Nanobody design against a DUF4351 domain-containing protein

Target, a DUF4351 domain-containing protein from Betaproteobacteria: MNHAKKGMQQGMQQGEALALQKLLVRRFGALPASAVERIANARAELLEVWLDRVLDAATLEEVFFDARH

Starting nanobody, numbered sequentially along the chain: QVQLQESGGGLVQAGGSLRLSCAVSGSISRIDNTDWYRQAPGKQRELVASLLGSSTTLYADSVKGRFTITRDNAKNTVYLQMNSLKPEDTAVYYCHAEVAPPGDIFAVDQYWGQGTQVTVSS

All structures and outcomes here come from computed predictions of the interface, not from measurements.

Trial 1. S50D/V108W is predicted to be damaging, so the starting design remains the current lead. Before the edits, CDR2 Ser50 grazes target Arg43 and CDR3 Val108 rests against target Arg38. Aspartate could in principle pair with an arginine and tryptophan stack on one, but the variant has no reliable placement on the target, and neither edit can be singled out.

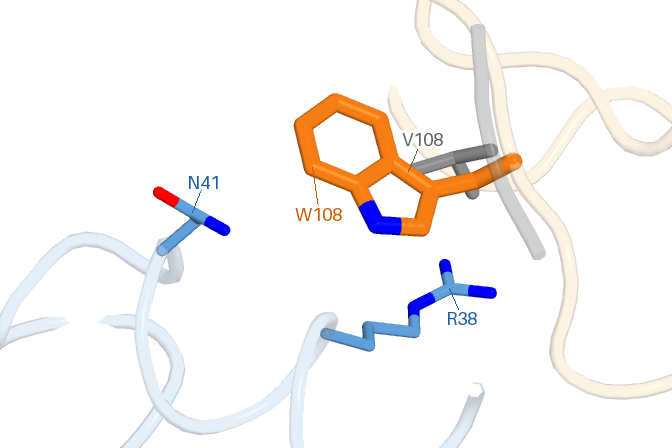
V108W beside target Arg38 and Asn41, with the old side chain gray, the new one orange and target residues blue. In every panel, a dashed line is a polar contact in that particular model; the description keeps to bonds found in a majority of the models.

Trial 2. With S54W/T56F, the modelled interface deteriorates. In the current lead's CDR2, Ser54 hydrogen-bonds to target Asp66 and Thr56 just reaches target Val49. The edits replace two small hydroxyl-bearing side chains with large rings, which may be hard to fit together, though the new geometry is uncertain.

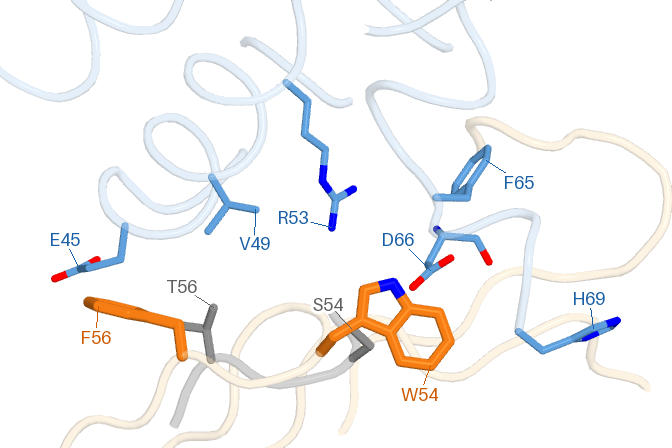
S54W/T56F with target residues including Val49, Arg53, Phe65 and Asp66.

Trial 3. N33F/E98W/F106W/A107S is expected to be a much weaker binder. In the current lead, Asn33 contacts target Leu46, Glu98 forms a salt bridge with target Arg43, and Ala107 brushes target Ser34. Binder Phe106 nestles among target residues including Ala35, Leu60, Phe64 and Phe65. Lost charge and added bulk could both matter, but no dependable binding mode emerges.

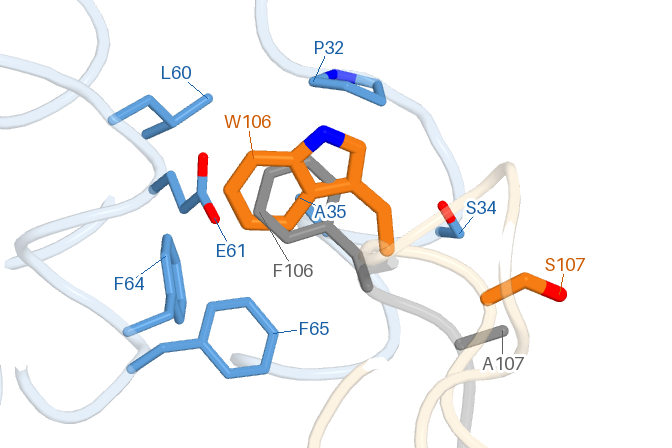
F106W/A107S with target residues including Ser34, Ala35, Leu60 and Phe64.

Trial 4. I105H/F106L is predicted to be deleterious. CDR3 Ile105 lies against target Glu61 and Phe65, which binder Phe106 also touches. Histidine is more polar than isoleucine, and leucine lacks phenylalanine's broad face, so the pair may cover this largely hydrophobic patch less well. The new contacts cannot be assigned with confidence.

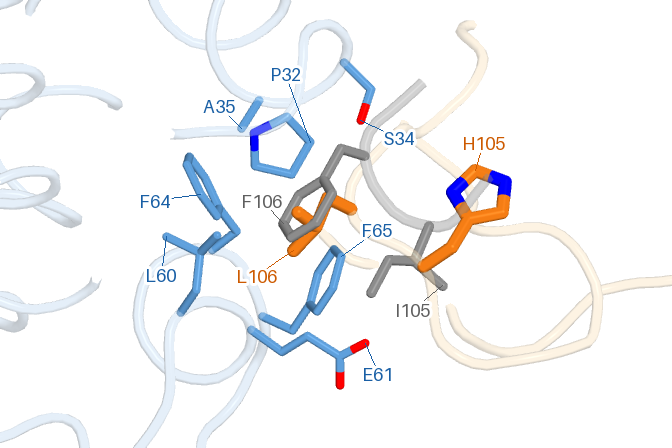
I105H/F106L with target residues including Leu60, Glu61, Phe64 and Phe65.

Trial 5. R30Q/A107N is expected to give a weaker binder. CDR1 Arg30 lies against target Phe65, while CDR3 Ala107 makes only slight contact with target Ser34. Glutamine shortens and neutralizes the first side chain, and asparagine enlarges the second. Without a trustworthy model of the complex, the cause stays open.

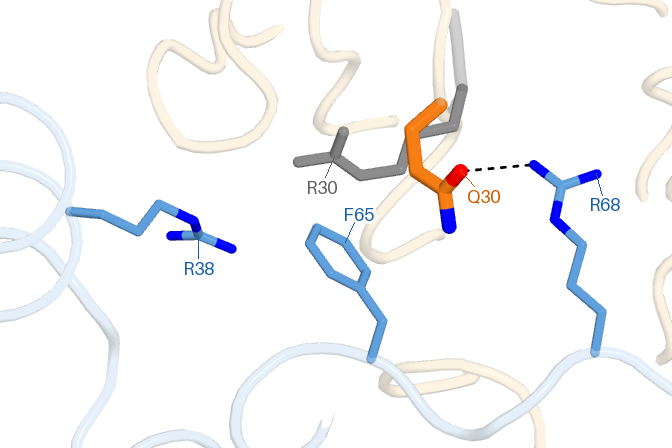
R30Q with target Arg38, Phe65 and Arg68.

Trial 6. The pair N33M/D104N is predicted to be damaging. It alters CDR1 Asn33, next to target Leu46, and CDR3 Asp104, which hydrogen-bonds to Ser34 in a target helix. Methionine generally suits a leucine neighbour and asparagine can still hydrogen-bond, so the old contacts offer no clear explanation, and the new ones are uncertain.

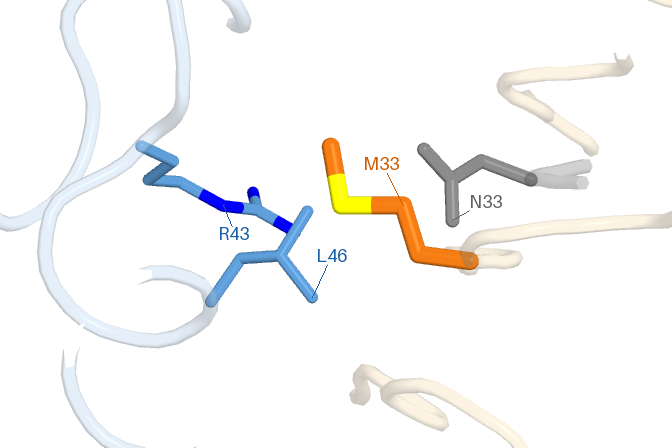
N33M with target Arg43 and Leu46.

Trial 7. With S55K/D104E, the modelled interface improves, and the variant becomes the current lead. CDR2 Lys55 brushes target Asp66, where serine had no stable contact. Binder Glu104 gives up the hydrogen bond to target Ser34, while binder Phe106 gains a backbone hydrogen bond with target Arg38. That bond or the lysine's charge may help, but the edits are not tested separately.

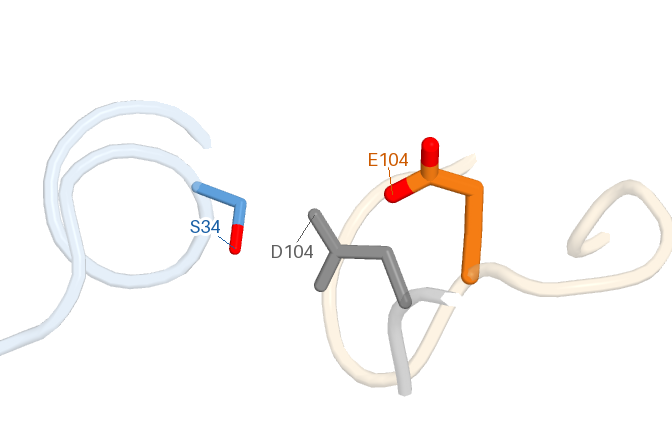
D104E with target Ser34.

Trial 8. R30V/N33D/G53H/F106M is predicted to be strongly deleterious. The current lead has Arg30 against target Phe65, Asn33 against target Leu46 and Gly53 just touching target Asp66. Valine removes a positive charge near target Arg38, but any relief seems outweighed, perhaps by losing the binder's Phe106 ring or the flexibility of its glycine. The variant cannot be placed reliably.

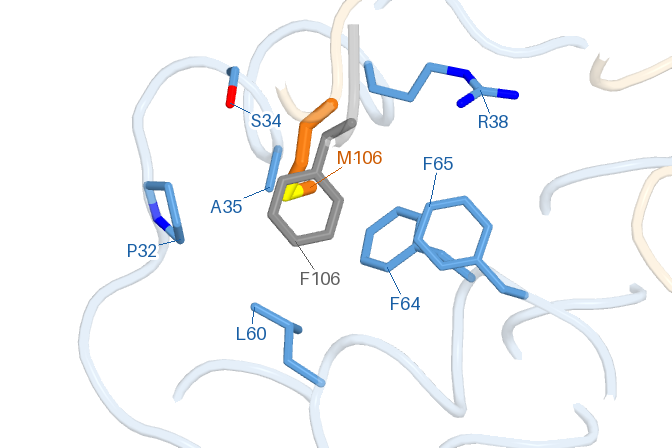
F106M laid onto the earlier design's pose, with target residues including Ala35, Arg38, Leu60 and Phe64.

Trial 9. After D32P/E98K, the modelled interface deteriorates sharply. In the current lead, CDR1 Asp32 forms a salt bridge with target Arg38, and CDR3 Glu98 pairs with both target Arg38 and Arg43. The edits remove both acids and put a positive charge at position 98. Repulsion is plausible, as is backbone strain from proline, but the resulting arrangement is unresolved.

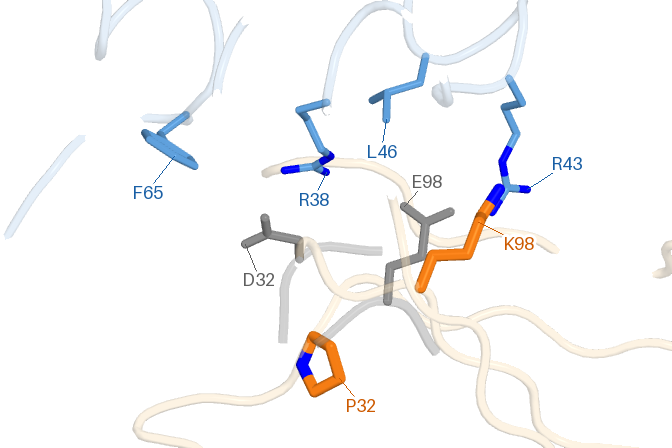
D32P/E98K laid onto the earlier design's pose, with target Arg38, Arg43, Leu46 and Phe65.

Trial 10. F106S/V108A is expected to be a far weaker binder. Serine removes the CDR3 ring that meets target Ala35, Leu60, Phe64 and Phe65, and alanine trims the side chain resting on target Arg38. Loss of nonpolar packing is the likely cause, although there is no convincing placement to confirm it.

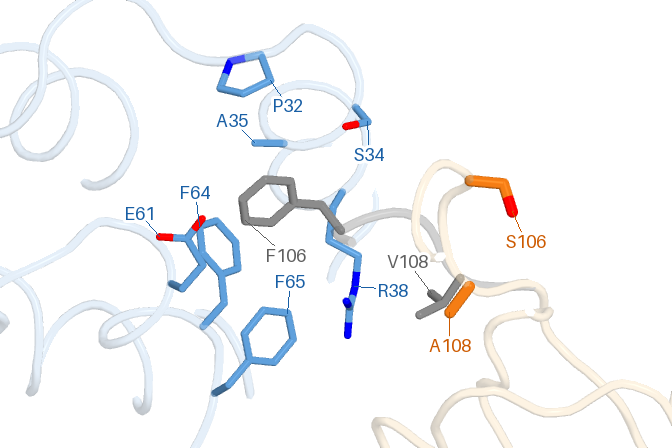
F106S/V108A laid onto the earlier design's pose, with target residues including Ala35, Arg38, Phe64 and Phe65.

Trial 11. D32Y/S54F/L58N/E104D is predicted to be advantageous, and all four edits enter the current lead. Binder Tyr32 trades a salt bridge for packing against target Arg38, Trp50, Phe64 and Phe65, a setting well suited to an aromatic ring. Binder Phe54 loses serine's side-chain hydrogen bond to target Asp66 but keeps the backbone one. The binder's Asn58 has less contact with target Glu45 than leucine had, its restored Asp104 bonds to target Ser34 again, and its Arg30 gains a salt bridge with target Glu61. The tyrosine's packing may contribute, but no edit is isolated.

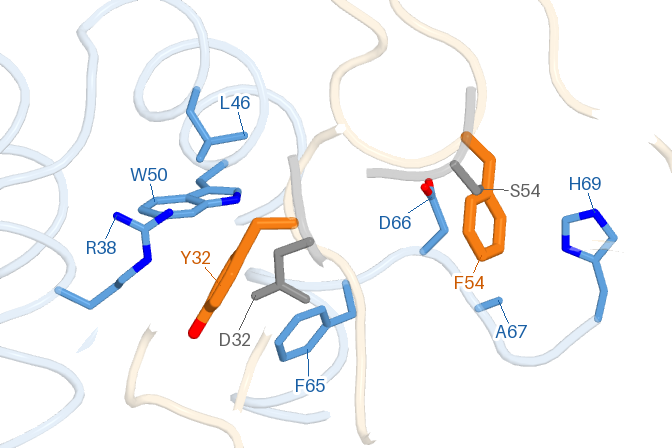
D32Y/S54F with target residues including Arg38, Trp50, Phe65 and Asp66.

Trial 12. F54Y/D104E is predicted to be severely damaging. Binder Tyr54 still lies against target Asp66 but lacks the backbone hydrogen bond, and binder Glu104 exchanges the bond to target Ser34 for a glancing contact with target Phe65. Since D104E is part of the improvement in trial 7, suspicion falls on the added hydroxyl at position 54, though the contacts do not explain so large a drop.

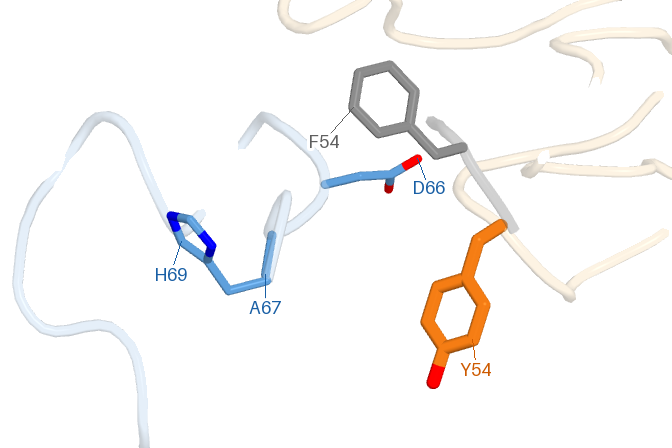
F54Y with target Asp66, Ala67 and His69.

Trial 13. Y32L/F106Y is predicted to be roughly neutral, and the current lead is unchanged. Binder Leu32 still meets target Arg38 and Phe65 but no longer reaches Trp50 or Phe64. Binder Tyr106 keeps the ring's packing and adds hydrogen bonds with target Arg38 and the backbone of target Glu61. Elsewhere, binder Glu98 loses its salt bridge to target Arg38. Gains and losses may cancel.

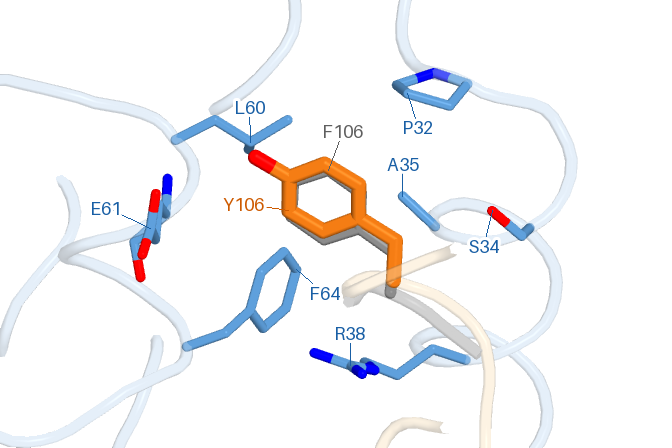
F106Y with target residues including Arg38, Leu60, Glu61 and Phe64.

Trial 14. K55G is predicted to be beneficial and is carried forward. Neither residue at this CDR2 position holds a stable target contact here, so the effect is probably indirect, with glycine perhaps letting the loop settle differently. Binder Phe54 gains contact with target Val49 while losing its backbone hydrogen bond to target Asp66. Binder Asn33 now meets target Leu46, and framework Tyr37 hydrogen-bonds to target Arg43.

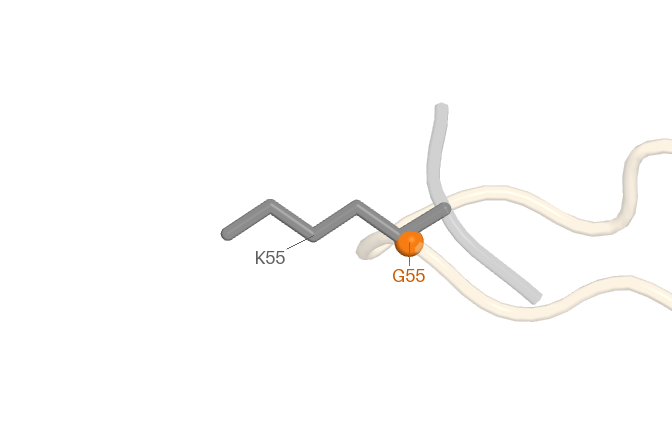
K55G, with no target residue close enough to be drawn.

Trial 15. With N33M/I105M, the modelled interface deteriorates greatly. Both binder methionines extend their contacts, Met33 to target Arg43 and Met105 to target Phe65. However, the hydrogen bonds from binder Tyr37 to target Arg43 and from binder Asp104 to target Ser34 disappear. The longer side chains may disturb neighbouring polar interactions, although their separate effects are unknown.

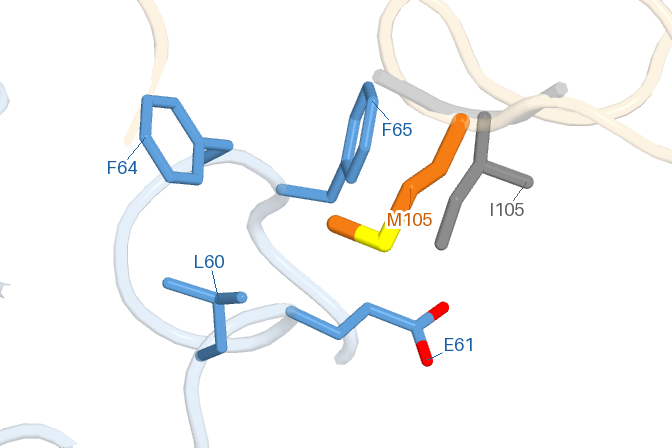
I105M with target Leu60, Glu61, Phe64 and Phe65.

Trial 16. T56V/P101S is expected to be a stronger binder and becomes the current lead. CDR2 Val56 keeps threonine's contact with target Val49, with a methyl in place of the hydroxyl, plausibly a better match for that nonpolar neighbour. CDR3 position 101 has no lasting target contact before or after, yet binder Ile105 gains target Phe65, and binder Phe106 exchanges target Pro32 and Glu61 for Arg38. Removing proline may let the loop adjust, so either edit could be responsible.

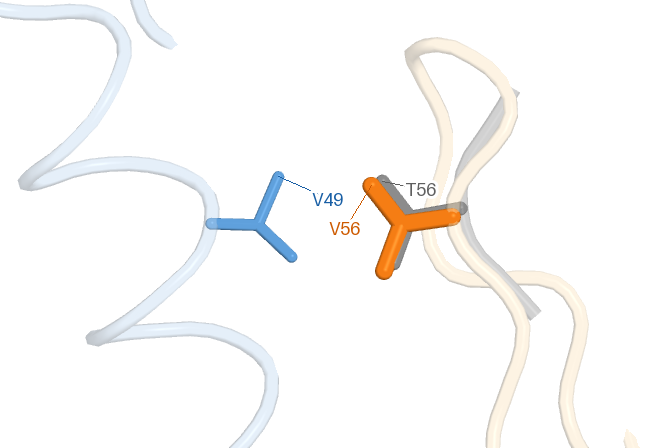
T56V with target Val49.

The best design overall comes from trial 16 and is expected to be a much stronger binder than the start. Its interface is confidently predicted, and its net edits are D32Y/S54F/S55G/T56V/L58N/P101S.

Final nanobody: QVQLQESGGGLVQAGGSLRLSCAVSGSISRIYNTDWYRQAPGKQRELVASLLGFGVTNYADSVKGRFTITRDNAKNTVYLQMNSLKPEDTAVYYCHAEVASPGDIFAVDQYWGQGTQVTVSS

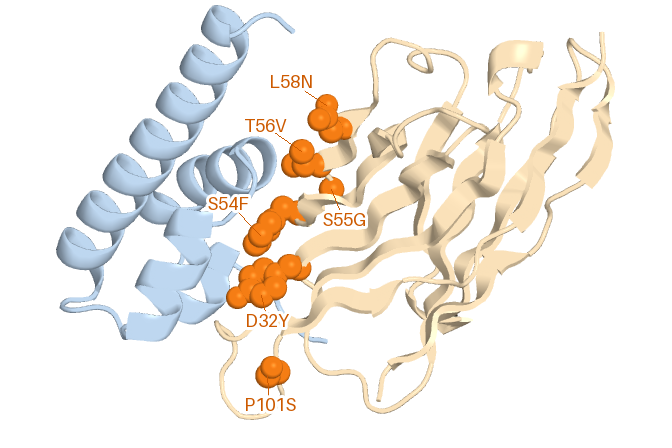
The whole final complex, with the target pale blue, the binder pale orange and side chains that differ from the start as orange spheres.

For this target, the predictions favor aromatic side chains at binder positions 32, 54 and 106, all touching target Phe64. Tyr32 also reaches target Arg38, Trp50 and Phe65, Phe54 spans from target Val49 to Asp66, and Phe106 meets target Ala35 and Leu60. Tyrosine at 106 is tolerated alongside Y32L. The binder's aliphatic Leu52, Val56, Ile105 and Val108 extend this packing, and glycine is preferred to lysine at 55.

Around that core, the favored design offers complementary polar groups: binder Asp35, Tyr37 and Ser50 for target Arg43, binder Glu98 for target Arg38, binder Arg30 for target Glu61, and binder Asp104 for target Ser34. The predictions disfavor variants that replace the binder's Arg30, Asn33, Glu98, Ile105 or Val108, put tyrosine or tryptophan at 54, or put tryptophan or a nonaromatic residue at 106. Each of these cautions rests on combined edits, so none establishes the effect of a single substitution.